The target is the antibiotic biosynthesis monooxygenase of an Actinomycetes bacterium.

Target sequence: MTIVIRGTLPVRADKRDEAIAAFIAVSEGSESEAGCQVYRFSEDVREPNTFIITEHWDDEAALGGHFQTAHMAAFTSIVGDLLAGAPDVVKYQVSSFGPLHG

Starting antibody Fv, with VH and VL each numbered sequentially: VH: EVQLLESGGGLVQPGGSLRLSCAASGFDFSLRNMSWVRQAPGKGLEWVSSIDLYFYYPYYADSVKGRFTISRDNSKNTLYLQMNSLRAEDTAVYYCARIMLDSTTPNFALDVWGQGTTVTVSS VL: QAVLTQPASLSASPGASASLTCTLRSGLSVGNYHIYWYQQKPGSPPQYLLRYKSDSNKQQGSGVPSRFSGSKDASANAGILLISGLQSEDEADYYCMIFHNWARVFGGGTKLTVL

Backbone model:
Amino acid sequence: MTIVIRGTLPVRADKRDEAIAAFIAVSEGSESEAGCQVYRFSEDVREPNTFIITEHWDDEAALGGHFQTAHMAAFTSIVGDLLAGAPDVVKYQVSSFGPLHG
Amino acid sequence: EVQLLESGGGLVQPGGSLRLSCAASGFDFSLRNMSWVRQAPGKGLEWVSSIDLYFYYPYYADSVKGRFTISRDNSKNTLYLQMNSLRAEDTAVYYCARIMLDSTTPNFALDVWGQGTTVTVSS
Amino acid sequence: QAVLTQPASLSASPGASASLTCTLRSGLSVGNYHIYWYQQKPGSPPQYLLRYKSDSNKQQGSGVPSRFSGSKDASANAGILLISGLQSEDEADYYCMIFHNWARVFGGGTKLTVL
Repeated sequence: MTIVIRGTLPVRADKRDEAIAAFIAVSEGSESEAGCQVYRFSEDVREPNTFIITEHWDDEAALGGHFQTAHMAAFTSIVGDLLAGAPDVVKYQVSSFGPLHG
Repeated sequence: EVQLLESGGGLVQPGGSLRLSCAASGFDFSLRNMSWVRQAPGKGLEWVSSIDLYFYYPYYADSVKGRFTISRDNSKNTLYLQMNSLRAEDTAVYYCARIMLDSTTPNFALDVWGQGTTVTVSS
Repeated sequence: QAVLTQPASLSASPGASASLTCTLRSGLSVGNYHIYWYQQKPGSPPQYLLRYKSDSNKQQGSGVPSRFSGSKDASANAGILLISGLQSEDEADYYCMIFHNWARVFGGGTKLTVL
């Protein structure tokens, strides 16, 4: 069953460029993992420096493997210095998904 | 000043349960990864568990997997360790520790330690 | 087989230097690891001293005197904590640590006596 992750990360204005570099690095590592379907950071158009992470994983095992990677250890060890506040991260277990018109 | 203060230790029988708390102050707790480390009487340090700030993902030493649960409540600046199915070998001083933050290089040091709380498991 | 091995005790004179070793088991190469060091005095929690990977990748803990330094002996597969100009206050237990397989792994500790 596909797992969807949505996270909101408020980034310090004075750390914006460092944060974007860190997001790119962790995304490149994550996209190479078995079972990663989507790993995409975007910026909230209403809230400058607030970033949204969207992740799609094949199943719980794939997500669990993600937390055992070197790039996630590196990311979680540094990200706290980049943020203006706590991240808000939620998980969805998806029974089905497809194109909107299908 | 940065401080970590553990509480909740005590005497408990084998098979019992206990919940430890660690009150954090002087820093933004919600932006830090946290850890528990224990030290049996007259013995060395043993890492017990860590929890990250991102997904609250828990990591456990093999000796405690399935019996201990680490958690955090950022609204209370508090780290927890729920200890179930306690054994005599769990007898130790339990330290709360903060994991280092270094935005330029991953650093896994434990940079701030509490004074510890004592757990004694005996019949 | 222990992941990290430290001698149980070491003695040295005031003003001398002490060299504390932390040996990784076979199959692990000290060059691949940051070596973390902690000091613990009786009745107190441990305190972080320093981290060493290489001369260009190291970090001194806050308030830790410069007479504490890290290095490595690749031929012995060991991290080293060097304490120069030993003072009576340096008498303590010293632990090394690595981050390995998603765990923090401590050595057994060395009791340093300053005679």

All structures and binding outcomes described here are predictions, with no measured affinities behind them.

The first variant combines VH Tyr57→Val with VH Thr105→Ile and is computed to be strongly unfavorable. In the parent sequence, meaning the best design so far, VH Tyr57 rests against target Phe67, while VH Thr105 only grazes target Ile78. Valine may be too short to replace the aromatic contact, but the variant has no reliably modelled complex, and the two effects cannot be separated.

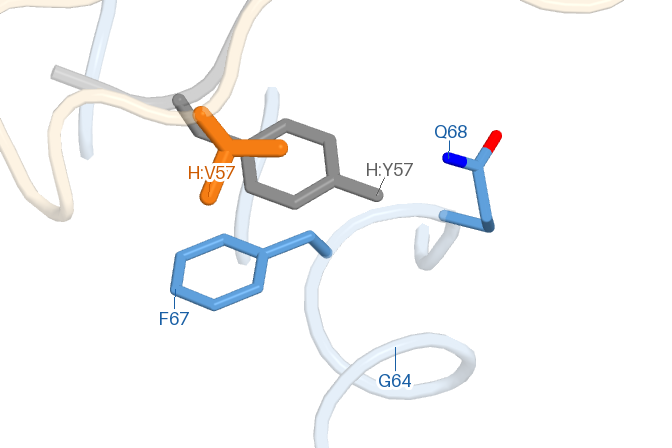
VH Tyr57→Val overlaid on the parent pose, with the old side chain gray, the new one orange, and target Gly64, Phe67 and Gln68 blue. Only one of the repeated predictions is pictured each time, with dashes for its possible hydrogen bonds; only those that persist from model to model count as bonds in the text.

Pairing VH Leu31→Ser with VH Asn33→Tyr is also computed to be highly unfavorable. The leucine, in CDR-H1, covers target Gly80, Leu83 and Gly85, and the asparagine hydrogen-bonds to the backbone of target Thr76. No dependable binding mode emerges, so lost nonpolar surface and crowding by tyrosine are only possible explanations.

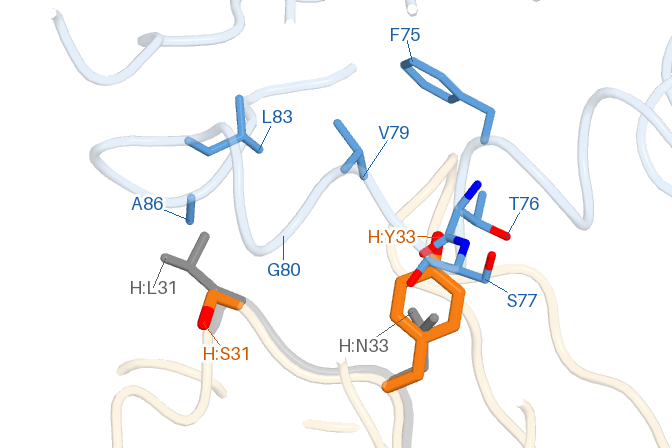
VH Leu31→Ser and Asn33→Tyr on the parent pose, near target Thr76, Gly80 and Leu83.

VH Asn33→Arg with VH Leu53→Tyr is computed to be unfavorable by a wide margin. VH Leu53 normally lies against the nonpolar target residues Val79 and Pro87. Both replacements are larger and may disturb this fit or the bond to target Thr76, although the variant's placement is too uncertain to tell.

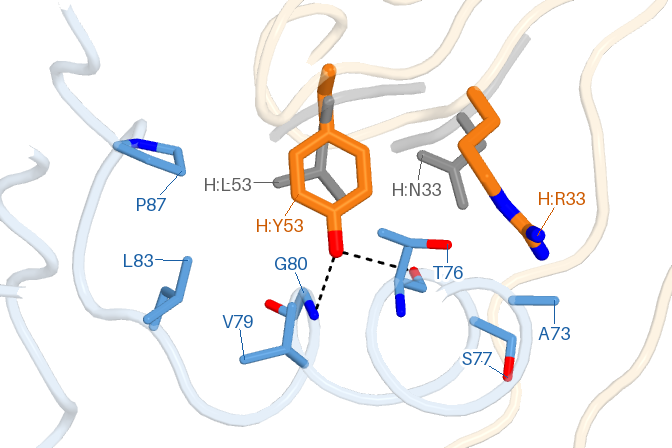
VH Leu53→Tyr and Asn33→Arg beside target Thr76, Val79 and Pro87.

A variant carrying VH Leu31→Phe and VH Leu53→Arg is computed to be strongly unfavorable. Two leucines that meet largely nonpolar target surface give way to a rigid ring and a charge, and the antibody can no longer be placed with confidence. Burying arginine near target Val79 and Pro87 could be costly, though the phenylalanine may contribute.

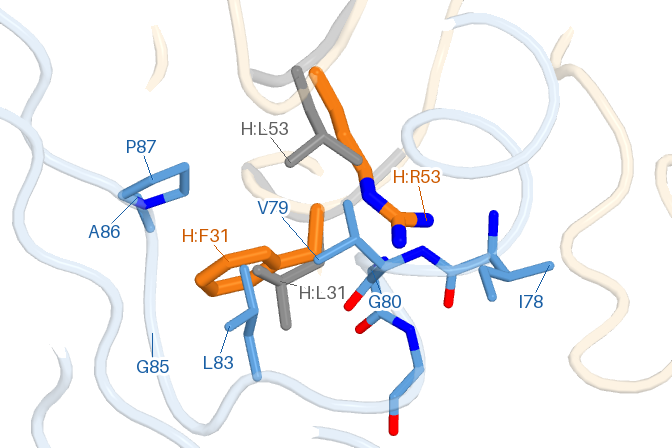
VH Leu53→Arg and Leu31→Phe superimposed on the parent pose, with target Val79, Leu83, Gly85 and Pro87.

The single swap VH Phe55→Tyr is computed to be strongly favorable and enters the parent sequence. This CDR-H2 phenylalanine contacts target Ile5, Phe67 and Val89. Tyrosine keeps the latter two, exchanges Ile5 for target His66 and Met72, and hydrogen-bonds to target Glu55 and His66. The gain probably comes from a hydroxyl that finds polar partners while the ring retains its hydrophobic surroundings.

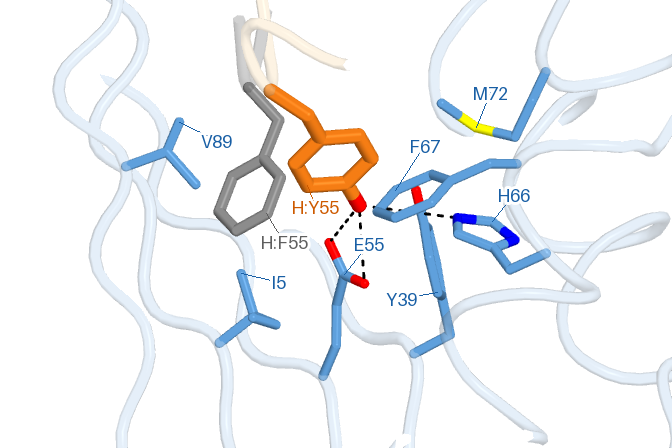
VH Phe55→Tyr among target Glu55, His66, Phe67, Met72 and Val89.

On its own, VH Leu31→Asn is computed to be highly unfavorable. In the updated parent sequence, the leucine sits against Leu83 and Gly85 of a target loop, whereas the variant yields no trustworthy complex. Asparagine is roughly similar in size, which suggests that its polar amide suits this patch poorly.

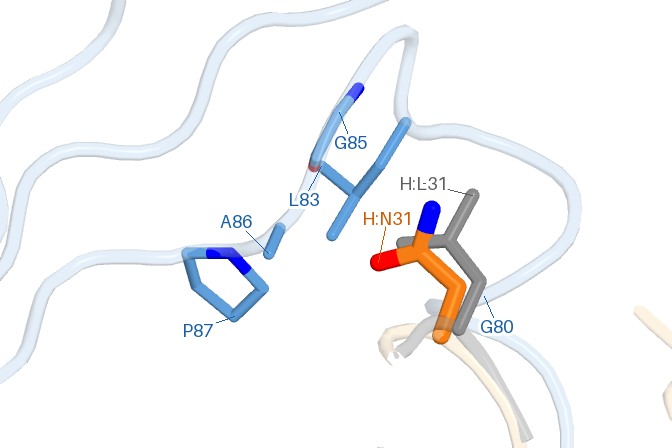
VH Leu31→Asn on the parent pose, next to target Gly80, Leu83 and Gly85.

In CDR-L3, VL Trp102→Asn is computed to be favorable and is carried forward. Tryptophan spreads across target Gln68, Thr69 and Ala73. Asparagine instead hydrogen-bonds to the Gln68 backbone, and VL Phe99 comes into contact with target Ala73. A compact polar residue may anchor the loop while letting its neighbor approach.

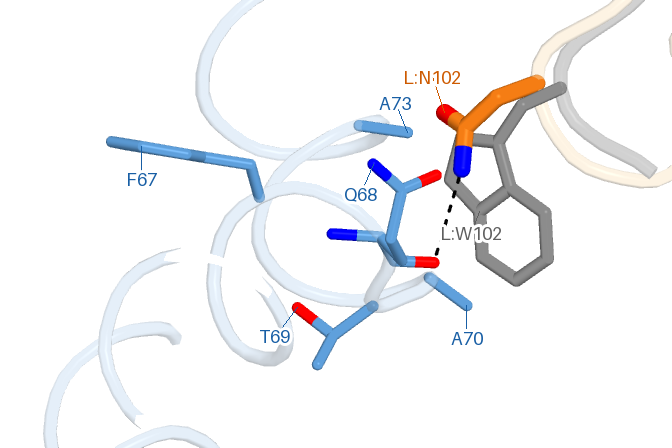
VL Trp102→Asn with target Gln68, Thr69 and Ala73.

Together, VH Leu53→Phe and VH Thr105→Ile are computed to be about neutral, so the parent sequence stands. Phenylalanine retains target Val79 and Pro87 and adds Gly80 and Leu83, while isoleucine, like threonine, only brushes target Ile78. VH Pro106 gains contact with that Ile78, but VH Leu31 loses target Gly85, so gains and losses may cancel. The tolerance of isoleucine here points to VH Tyr57→Val as the likelier problem in the first variant.

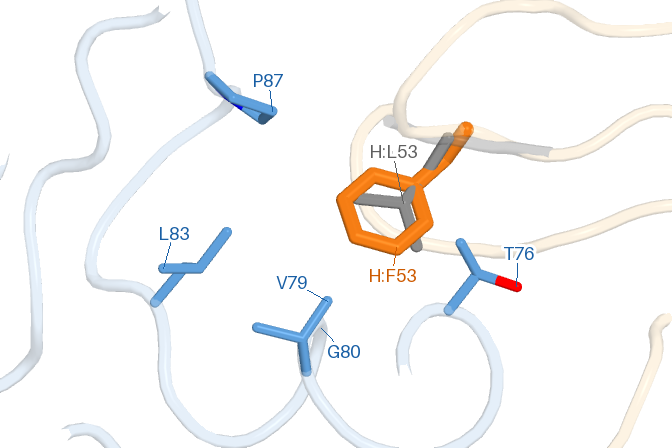
VH Leu53→Phe beside target Val79, Gly80, Leu83 and Pro87.

VH Ser103→Ala, in CDR-H3, is likewise computed to be neutral and is not kept. Alanine still touches target Asp81 but cannot form serine's hydrogen bond to it. That bond apparently adds little, perhaps because water can substitute for it.

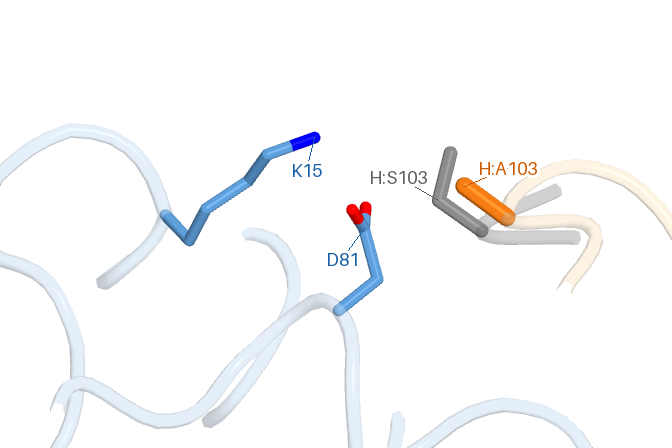
VH Ser103→Ala near target Lys15 and Asp81.

Combining VH Asn107→His with VL Asn102→Thr is computed to make little difference, and neither swap is retained. Both residues at VH 107 merely skim target Ser77. Threonine lies against target Gln68 and maintains a hydrogen bond to that residue, while VH Pro106 picks up target Ile78. Either small polar side chain seems adequate at VL 102.

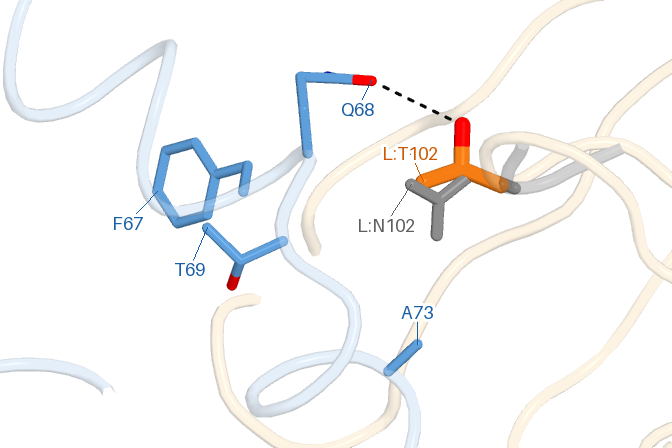
VL Asn102→Thr alongside target Phe67, Gln68, Thr69 and Ala73.

VH Leu31→Thr with VH Tyr57→Asp is computed to be strongly unfavorable. The swaps shorten the side chain facing target Leu83 and Gly85 and put a charge where a ring meets target Phe67. Either could undermine hydrophobic packing, but there is no credible pose from which to judge.

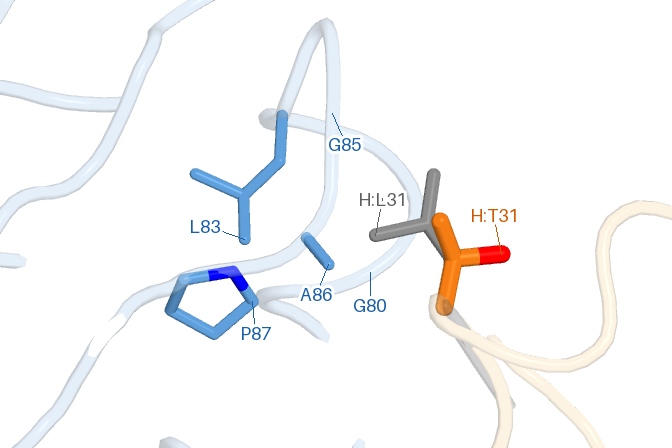
VH Leu31→Thr laid over the parent pose, with target Gly80, Leu83 and Gly85.

The lone swap VH Leu31→His is computed to be unfavorable. Histidine preserves the contacts with target Leu83 and Gly85 and adds Gly80, but VH Tyr55 loses its hydrogen bond to target His66. The more polar ring may be a poorer match than leucine, even though it reaches more of the target.

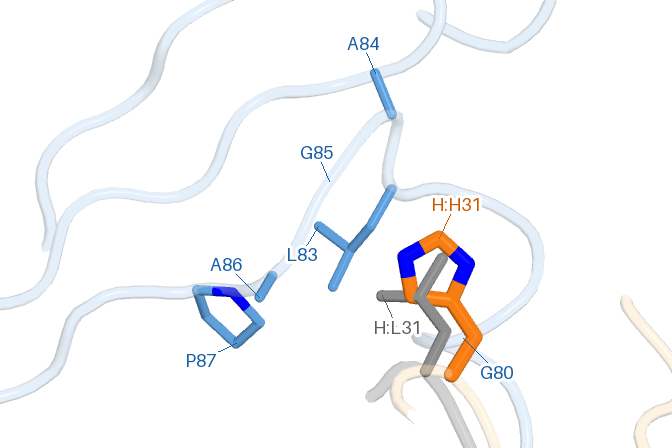
VH Leu31→His by target Gly80, Leu83 and Gly85.

VH Tyr54→Met with VH Leu101→Ser is computed to be favorable, and both swaps join the parent sequence. Methionine keeps tyrosine's contacts with target Leu9 and Pro87, gives up Met72 and Phe75, and reaches Val89. Serine trades leucine's packing against target Ile78, Gly80 and Asp81 for glancing contacts. Elsewhere, VH Ser103 gains a hydrogen bond to target Lys15 and contact with target Leu82, while VH Tyr55 parts from target His66. Flexible methionine may fit the target's strands better, or the smaller serine may let CDR-H3 resettle, but neither swap is tested alone.

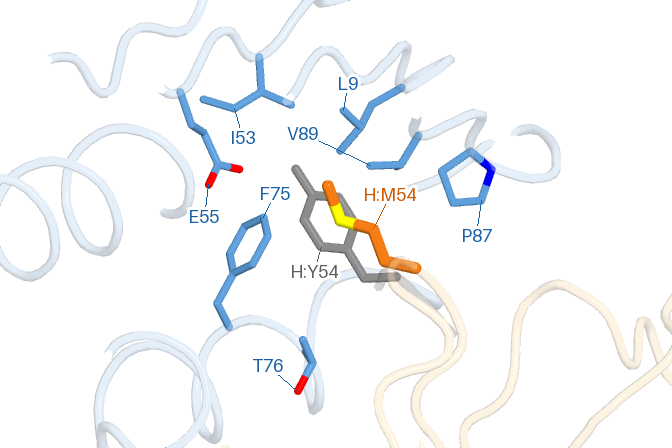
VH Tyr54→Met among target Leu9, Phe75, Pro87 and Val89.

A variant with VH Asn33→His and VH Phe108→Ser is computed to be highly unfavorable. Histidine keeps the bond to the target Thr76 backbone and also leans on that residue. Serine makes no lasting contact where phenylalanine covers target Ala73 and Ser77. VH Asp52 and VL Phe99 lose target Thr76 and Ala73, respectively, although VH Ser30 gains target Ala86. Reduced packing along this helix is a plausible cause, without excluding a cost from histidine.

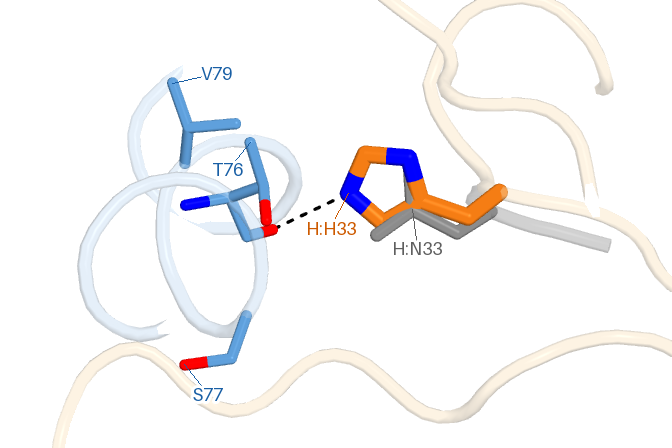
VH Asn33→His with target Thr76, Ser77 and Val79.

VH Leu31→Pro is computed to be unfavorable. Proline touches target Gly80 in place of Leu83 and Gly85. Nonpolar character alone therefore seems insufficient, and leucine's reach or backbone freedom probably matters too.

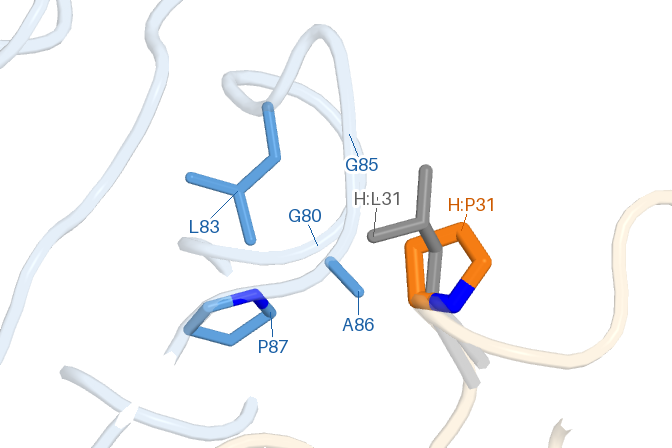
VH Leu31→Pro near target Gly80, Leu83 and Gly85.

The best design overall carries VH Tyr54→Met, VH Phe55→Tyr, VH Leu101→Ser and VL Trp102→Asn. It is computed to be far more favorable than the start, with a confidently modelled interface.

Final sequence: VH: EVQLLESGGGLVQPGGSLRLSCAASGFDFSLRNMSWVRQAPGKGLEWVSSIDLMYYYPYYADSVKGRFTISRDNSKNTLYLQMNSLRAEDTAVYYCARIMSDSTTPNFALDVWGQGTTVTVSS VL: QAVLTQPASLSASPGASASLTCTLRSGLSVGNYHIYWYQQKPGSPPQYLLRYKSDSNKQQGSGVPSRFSGSKDASANAGILLISGLQSEDEADYYCMIFHNNARVFGGGTKLTVL

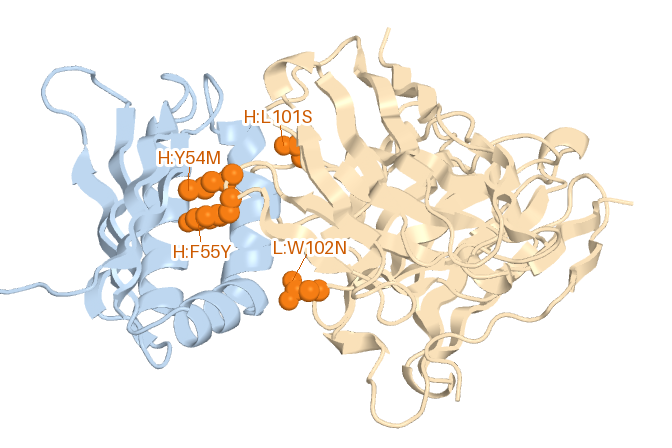
The whole final complex, with the target pale blue, the binder pale orange, and side chains that differ from the start as orange spheres.

Against this target, the predictions favor a largely hydrophobic CDR-H2 with well-placed hydroxyls. The clearest preference is for tyrosine at VH 55, which bonds to target Glu55 while nestling against target Phe67, Met72 and Val89. Around it, they support leucine or phenylalanine at VH 53, facing target Val79 and Pro87, and retaining VH Tyr57 against target Phe67. Methionine at VH 54 and serine at VH 101 are favored as a pair. VH Asp52 and Tyr59 also contact the target but are never varied.

Outside that loop, the predictions favor leucine at VH 31, over target Leu83 and Gly85, and a small hydrogen-bonding residue at VL 102, beside target Gln68. They also support keeping VH Asn33 and Phe108 along the target helix, though that evidence comes only from paired swaps. Best avoided for predicted binding are polar residues or proline at VH 31 and, less certainly, bulky residues at VH 33, charges at VH 53 or 57, and loss of the aromatic rings at VH 57 and 108.